# A minibinder against the molybdopterin synthase sulfur carrier subunit

The target was the molybdopterin synthase sulfur carrier subunit.

Target sequence: MSSSPGTQVSQHVTVRLFASARAATGVGELRLAVPAGASIADALQQLTAAPGEPLEQVLSRCSFLVNAVSTTDRATKLSDGDVIDVMPPFAGG

Starting binder: PLEFKSDDLTMVYDPKTRELTVTFKGKDPYEALKKLVKENGIKAISLKRIIEPSGKGEETVYTLTMELAGERSVLQINEKGDYEFYVLN

Co-folded model of the target and the binder:
Amino acid sequence: MSSSPGTQVSQHVTVRLFASARAATGVGELRLAVPAGASIADALQQLTAAPGEPLEQVLSRCSFLVNAVSTTDRATKLSDGDVIDVMPPFAGG
Amino acid sequence: PLEFKSDDLTMVYDPKTRELTVTFKGKDPYEALKKLVKENGIKAISLKRIIEPSGKGEETVYTLTMELAGERSVLQINEKGDYEFYVLN
């Protein structure tokens, strides 16, 4: 990854991960730098799977809170300081 | 523990263990949660009806985000009364 900063102000968001999403990444919380205008989908692309974990498959079934408001719309645009909670699917079980 | 009660729904929250117990008797979790929040003065941030994939079909999940004992929390419940609860801090 280039160490050069971008040519525009990066936004920083906090991503918190629960249950199977936490297991799939190996972390419960991380801070991400995202470009202005980034969506939930863009932030999710920055997540790294824990070894051997099917992160993409797990994330495909997740829903989200943006600043505690539920959404399944991954195109939702993010703002600097947003908190995204990644909720695993309600598994029934 | 804190108890929140309405006709169709009871929640008992223990702030020391951060555990929530939910009992739901009814057909409509959305209206039951709305009534519970109103009748008990619960500080609700969002109540939404979310349709999620579930195995080979879809499942309606009702998501209430709220503040309990000063901490943000989320309750997810389905029409059968199965639920999951997370403290967000």
């Amino acid at each position: 990854m280039s160490s050069s900063p971008g040519t525009q102000v990066s936004q920083h968001v906090t991503v918190r991960l629960f249950a199977s999403a936490r297991a799939a990444t190996g972390v419960g919380e991380l801070r991400l730098a995202v470009p202005a205008g980034a969506s939930i989908a863009d932030a999710l692309q920055q997540l790294t799977a824990a070894p051997g974990e099917p992160l993409e498959q797990v994330l495909s079934r997740c829903s989200f809170l943006v600043n505690a408001v539920s959404t399944t719309d991954r195109a939702t645009k993010l703002s600097d300081g947003d908190v995204i909670d990644v909720m695993p699917p309600f598994a029934g079980g | 523990p804190l108890e929140f009660k309405s006709d169709d729904l009871t929640m008992v929250y223990d702030p020391k263990t951060r555990e929530l117990t939910v009992t739901f008797k009814g057909k409509d979790p959305y209206e039951a949660l709305k009534k519970l929040v109103k009748e008990n003065g619960i500080k609700a941030i969002s109540l939404k009806r979310i349709i999620e994939p579930s195995g080979k079909g879809e499942e309606t999940v009702y998501t209430l985000t709220m503040e309990l004992a000063g901490e943000r929390s989320v309750l997810q419940i389905n029409e059968k009364g199965d639920y999951e609860f997370y403290v967000l801090n």

All structures and binding outcomes described here were computed, not measured.

## The sheet facing target Leu65, Ala68 and Phe90

The first variant combined two swaps in the binder, threonine 65 to valine and aspartate 82 to glutamate. Thr65 lay against target Leu65 and Ala68 and hydrogen-bonded to the Ala68 backbone, while Asp82 touched target Phe90. In predicted binding against the starting design, which served as the baseline, the advantage went to the baseline. The variant could not be placed reliably on the target. Valine lacks threonine's hydroxyl, so a lost hydrogen bond was a plausible cause, but neither swap was tried alone.

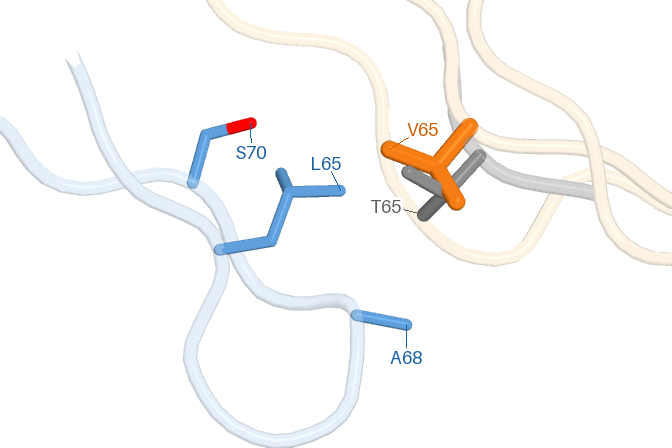
Threonine 65 to valine, with the old side chain in gray, the new one in orange, and target Leu65, Ala68 and Ser70 in blue. Throughout, dashed lines are the polar contacts of just the one model drawn; a bond that most other predictions lack is treated as absent in the text.

Leucine 88 to isoleucine altered a binder loop residue that contacted target Phe18, Leu65 and Asp85 and bonded through its backbone to target Arg16. The computed verdict was an impaired binder. No dependable binding geometry emerged; branching closer to the backbone may have fitted this patch poorly.

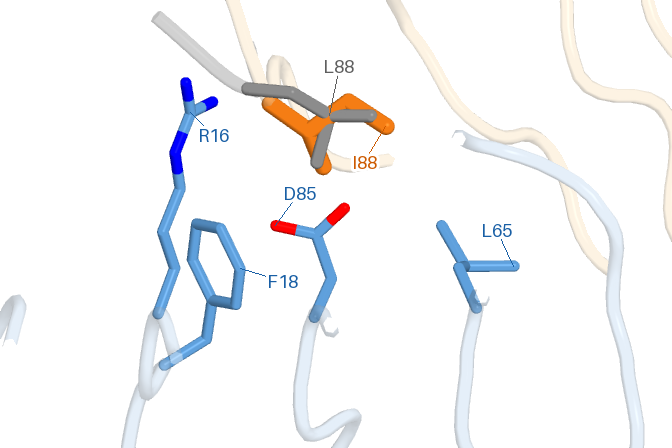
Leucine 88 to isoleucine, with target Arg16, Phe18, Leu65 and Asp85.

Tyrosine 83 to phenylalanine removed the hydroxyl from a binder ring that only grazed target Phe90. Relative to the baseline, the modelled interaction was neither stronger nor weaker. The new ring made the same marginal contact, suggesting that the hydroxyl contributed little. Tyrosine was retained.

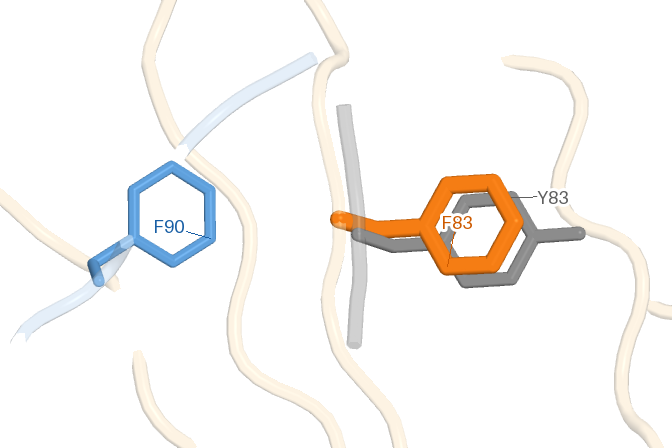
Tyrosine 83 to phenylalanine, near target Phe90.

Isoleucine 45 to leucine changed a residue on the binder's fourth strand that rested on target Ala68. With this swap, the binder was predicted to hold the target less avidly. Its placement became uncertain. Isoleucine's beta branch generally suits a strand and may have helped shape this contact.

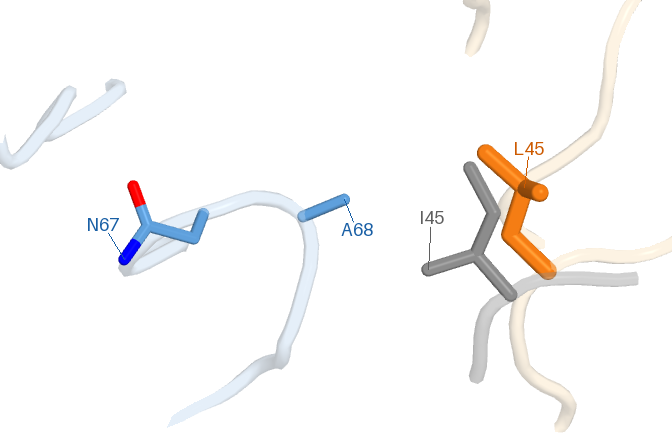
Isoleucine 45 to leucine, beside target Asn67 and Ala68.

Valine 87 to tyrosine enlarged a binder side chain that scarcely reached target Phe18. If tested, this variant was expected to come out level with the baseline. The ring engaged Phe18 no more than valine had, so the extra bulk apparently went unused, and valine stayed.

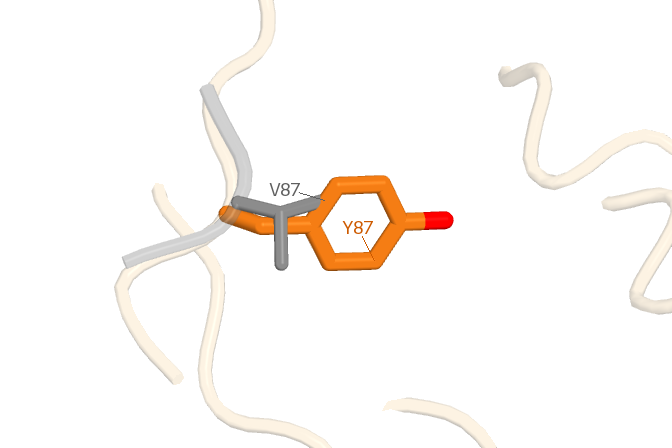
Valine 87 to tyrosine, with no target residue close enough to be drawn.

Tyrosine 83 to leucine replaced the binder ring at the fringe of target Phe90 with an aliphatic side chain. Edited this way, the binder was predicted to bind less strongly. The complex was too uncertain to interpret. Since phenylalanine had been tolerated, an aromatic ring here may have supported the binder's own fold.

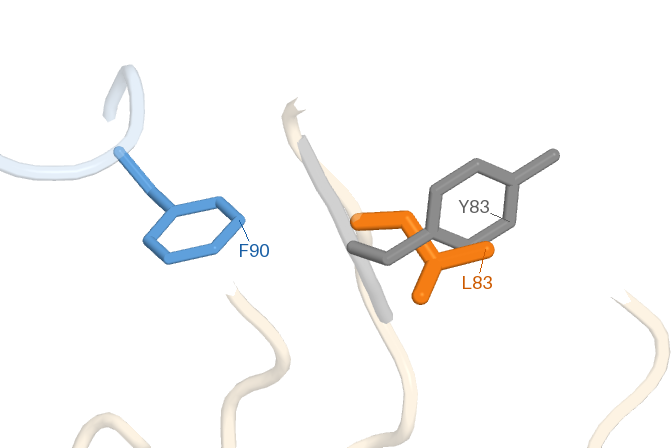
Tyrosine 83 to leucine, near target Phe90.

## The strand along target Val69 to Thr72

Isoleucine 50 to leucine, still on the starting design, reshaped a binder side chain that leaned on target Ser70. In the computed comparison with the baseline, the advantage went to the variant. Leu50 kept that contact and also reached target Thr71, although binder Glu52 lost its hydrogen bond to the target Phe90 backbone. Branching farther out probably let leucine cover more of the target strand. This became the baseline.

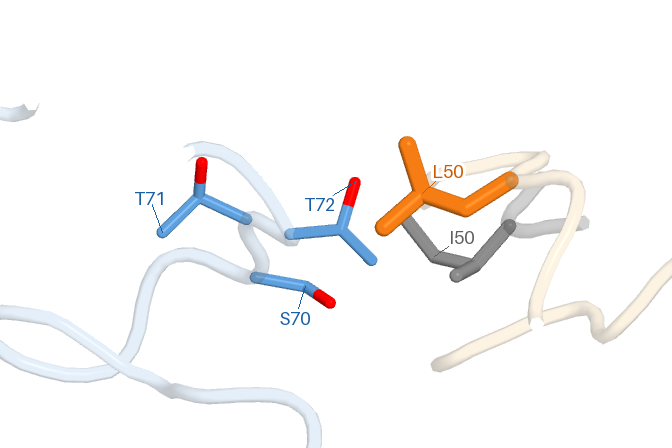
Isoleucine 50 to leucine, with target Ser70, Thr71 and Thr72.

Lysine 48 to aspartate shortened a binder side chain lying against target Ser70 and reversed its charge. The predicted verdict was a severely impaired binder. No trustworthy complex was obtained. In this background, lysine's long side chain may have supplied a hold on Ser70 that its neighbours could not replace.

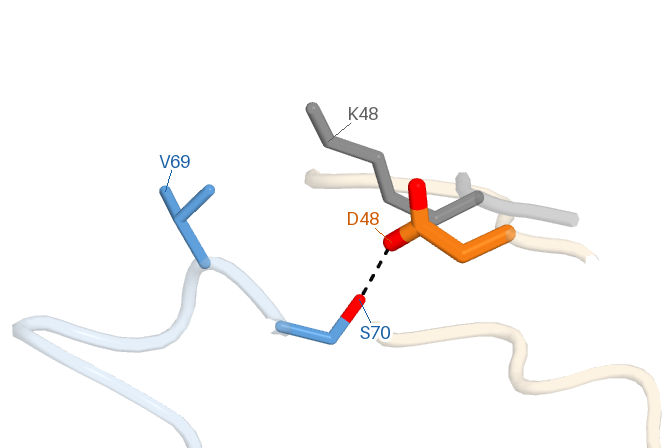
Lysine 48 to aspartate, beside target Val69 and Ser70.

Serine 46 to aspartate placed a carboxylate where the binder had only brushed target Ala68, Val69 and Ser70. Relative to the baseline, it made the predicted interaction much stronger. Asp46 settled against target Val69 and hydrogen-bonded to the target Ser70 backbone, and binder Lys48 gained a bond to that backbone too. Aspartate reaches farther than serine and readily accepts bonds from backbone amides, which likely secured this strand. The swap was carried forward.

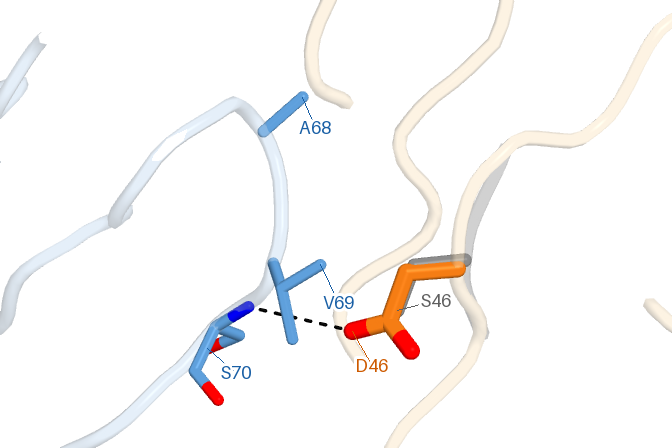
Serine 46 to aspartate, with target Ala68, Val69 and Ser70.

## The target's proline loop and the Arg16 patch

The next variant paired glutamate 52 to isoleucine with glutamate 84 to glutamine. Binder Glu52 hydrogen-bonded to target Ser63 and touched target Thr72, while binder Glu84 lay against target Phe90. With both swaps, the binder was expected to bind more avidly.

Ile52 now met target Pro89, and Gln84 kept the Phe90 contact while bonding to the backbone of target Pro88. Elsewhere, binder Asp46 gained a bond to the target Ser70 side chain, binder Leu50 reached target Thr72, and binder Val74 met target Met87. Binder Lys48 and Leu50 stopped packing against target Ser70, and binder Gln76 left target Phe90. A nonpolar side chain suits a proline ring, and glutamine can donate a hydrogen bond where glutamate cannot, so either swap could have helped. Both entered the baseline.

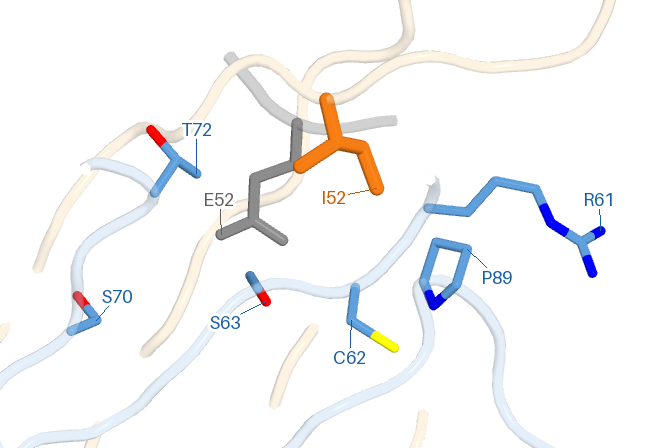
Glutamate 52 to isoleucine, with target residues including Ser63, Thr72 and Pro89.

Leucine 88 to arginine put a positive charge where the binder covered target Phe18 and Leu65 and made its backbone bond to target Arg16. In a test, this variant was expected to fall far behind the baseline. Arg88 formed a salt bridge with target Asp85 but sat near the like charge of Arg16, and leucine's contacts were gone. The ion pair apparently could not repay the repulsion and lost packing.

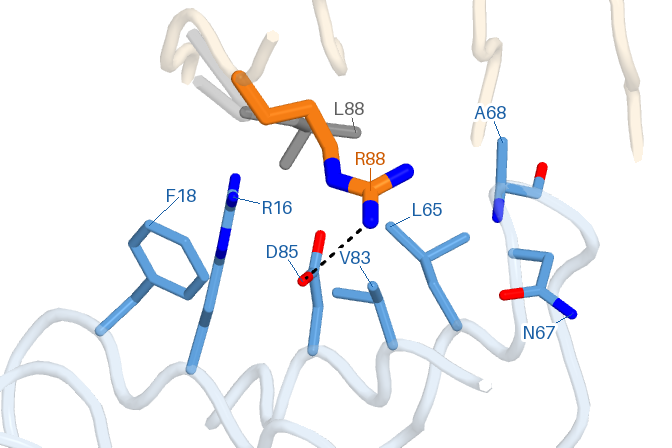
Leucine 88 to arginine, with target residues including Arg16, Phe18, Leu65 and Asp85.

## An outlying loop and the contacts around target Ser70 and Pro89

Aspartate 28 to proline changed a binder loop residue that had no persistent contact with the target. So edited, the binder was predicted to bind about as strongly as before. Pro28 also stayed clear of the target, which probably explained the tie. Binder Gln76 and Leu88 regained target Phe90 and Asp85, respectively, while binder Ile52 lost target Pro89. The swap was not kept.

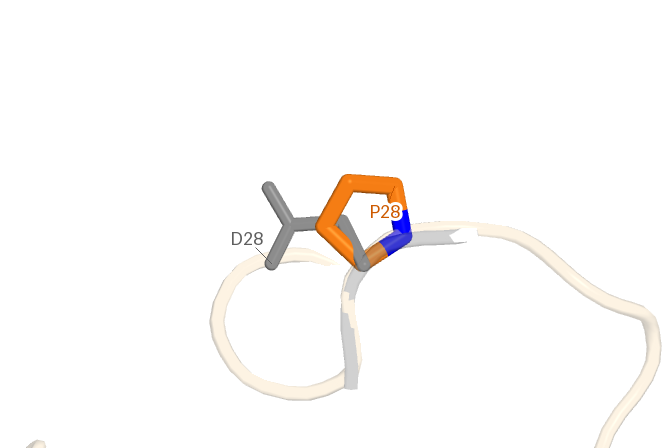
Aspartate 28 to proline, with no target residue near enough to appear.

Lysine 48 to aspartate was then tried on the current baseline, where binder Lys48 hydrogen-bonded to the target Ser70 backbone. In predicted binding, variant against baseline was a tie. Asp48 only skimmed Ser70, while binder Leu50 regained its contact there. The same swap had been very costly earlier; perhaps binder Asp46 now held Ser70 well enough to make lysine dispensable, although positions 52 and 84 had changed too. Lysine stayed.

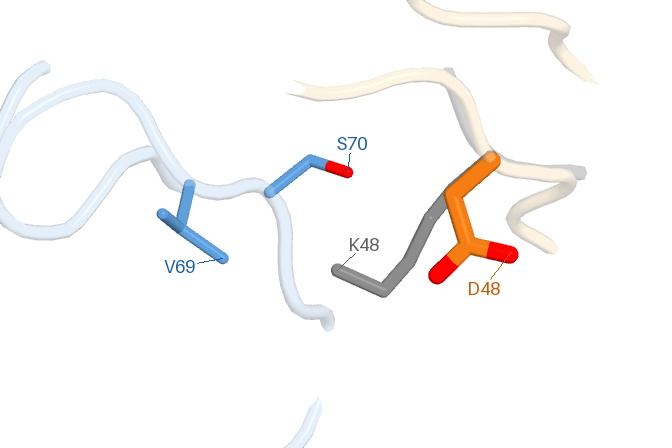
Lysine 48 to aspartate, with target Val69 and Ser70.

Aspartate 46 to alanine came together with tyrosine 86 to isoleucine. Binder Asp46 touched target Val69 and bonded to both backbone and side chain of target Ser70, while binder Tyr86 rested on target Phe18 and Met87. The computed verdict was a greatly impaired binder.

Ala46 kept the Val69 contact, but the bonds to Ser70 vanished, including that from binder Lys48. Ile86 retained tyrosine's partners and added target Pro88, and binder Gln76 regained target Phe90. Meanwhile, binder Ile52 lost target Pro89 and binder Thr65 lost target Leu65. The broken polar network seemed the likelier cause, but removing the aromatic ring could also have mattered.

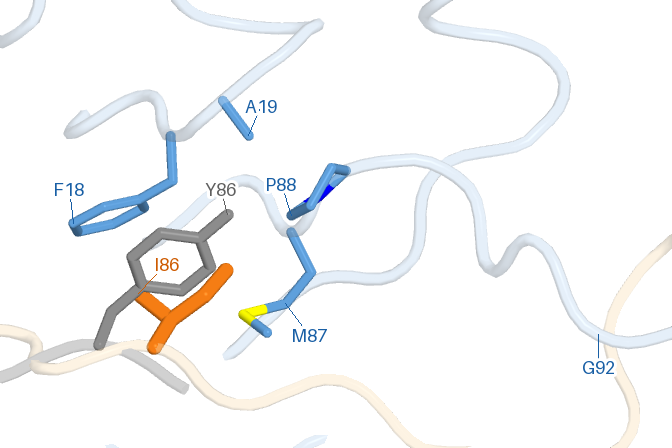
Tyrosine 86 to isoleucine, with target residues including Phe18, Met87 and Pro88.

Isoleucine 52 to phenylalanine was combined with glutamine 84 to valine. Binder Ile52 contacted target Pro89, and binder Gln84 touched target Phe90 and bonded to the target Pro88 backbone. Relative to the baseline, the pair made the modelled interaction weaker. Both packing contacts survived and binder Gln76 again met target Phe90, but valine could not make the hydrogen bond. That loss was a reasonable explanation, though phenylalanine's bulk could not be excluded.

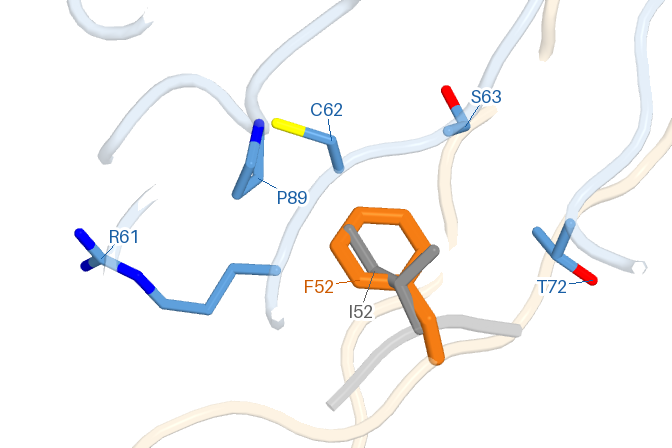
Isoleucine 52 to phenylalanine, with target residues including Ser63, Thr72 and Pro89.

Aspartate 46 to glutamate was paired with leucine 88 to alanine. Binder Asp46 engaged target Val69 and Ser70, while binder Leu88 covered target Phe18 and Leu65 and bonded to target Arg16. With these swaps, the binder was predicted to bind far less avidly.

Glu46 preserved the bonds to Ser70, and Ala88 kept the backbone bond to Arg16 but reached neither hydrophobic partner. Binder Ile45, Thr65 and Val74 also lost their contacts with target Ala68, Leu65 and Met87, respectively. This pointed to lost nonpolar packing, whether from the shorter alanine, a displacement by the longer glutamate, or both.

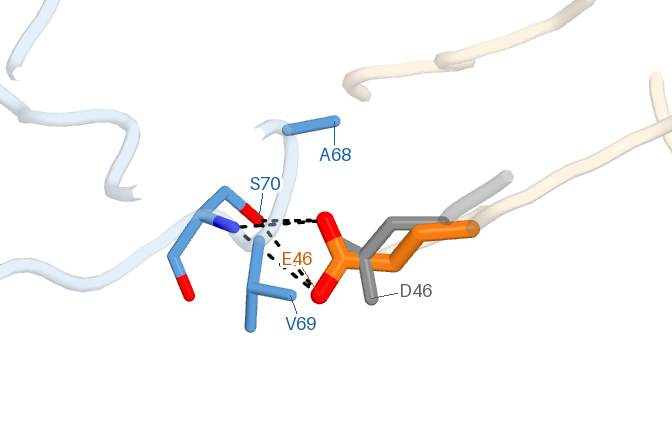
Aspartate 46 to glutamate, with target Ala68, Val69 and Ser70.

## The interface as a whole

The best design of the series carried isoleucine 50 to leucine, serine 46 to aspartate, glutamate 52 to isoleucine and glutamate 84 to glutamine. It ranked far above the start in predicted binding, and its interface was modelled with confidence.

Final binder: PLEFKSDDLTMVYDPKTRELTVTFKGKDPYEALKKLVKENGIKAIDLKRLIIPSGKGEETVYTLTMELAGERSVLQINEKGDYQFYVLN

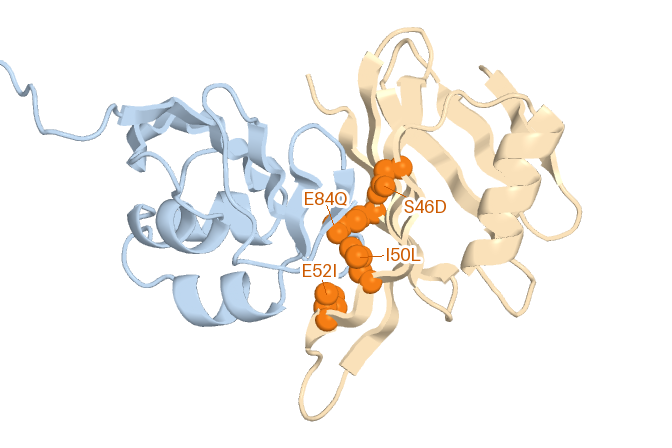
The final complex, with the target in pale blue, the binder in pale orange, and side chains that differ from the start as orange spheres.

The predictions favored a binder that hydrogen-bonded to the target's exposed backbone: aspartate at binder position 46 facing target Ser70, threonine at 65 facing target Ala68, and glutamine at 84 facing target Pro88. Of these, only the aspartate was isolated by a single swap.

Around those bonds, they favored nonpolar side chains of particular shapes: isoleucine at binder position 45 against target Ala68, leucine at 50 along target Thr71 and Thr72, and leucine at 88 over target Phe18 and Leu65. Binder Ile52 at target Pro89 and binder Tyr86 at target Phe18 and Met87 fitted the same picture, though the evidence came only from paired swaps.

They disfavored arginine at binder position 88, beside target Arg16, and loss of the aromatic ring at binder position 83. They also argued against treating leucine and isoleucine as interchangeable, or giving up binder Lys48 while target Ser70 had little other support.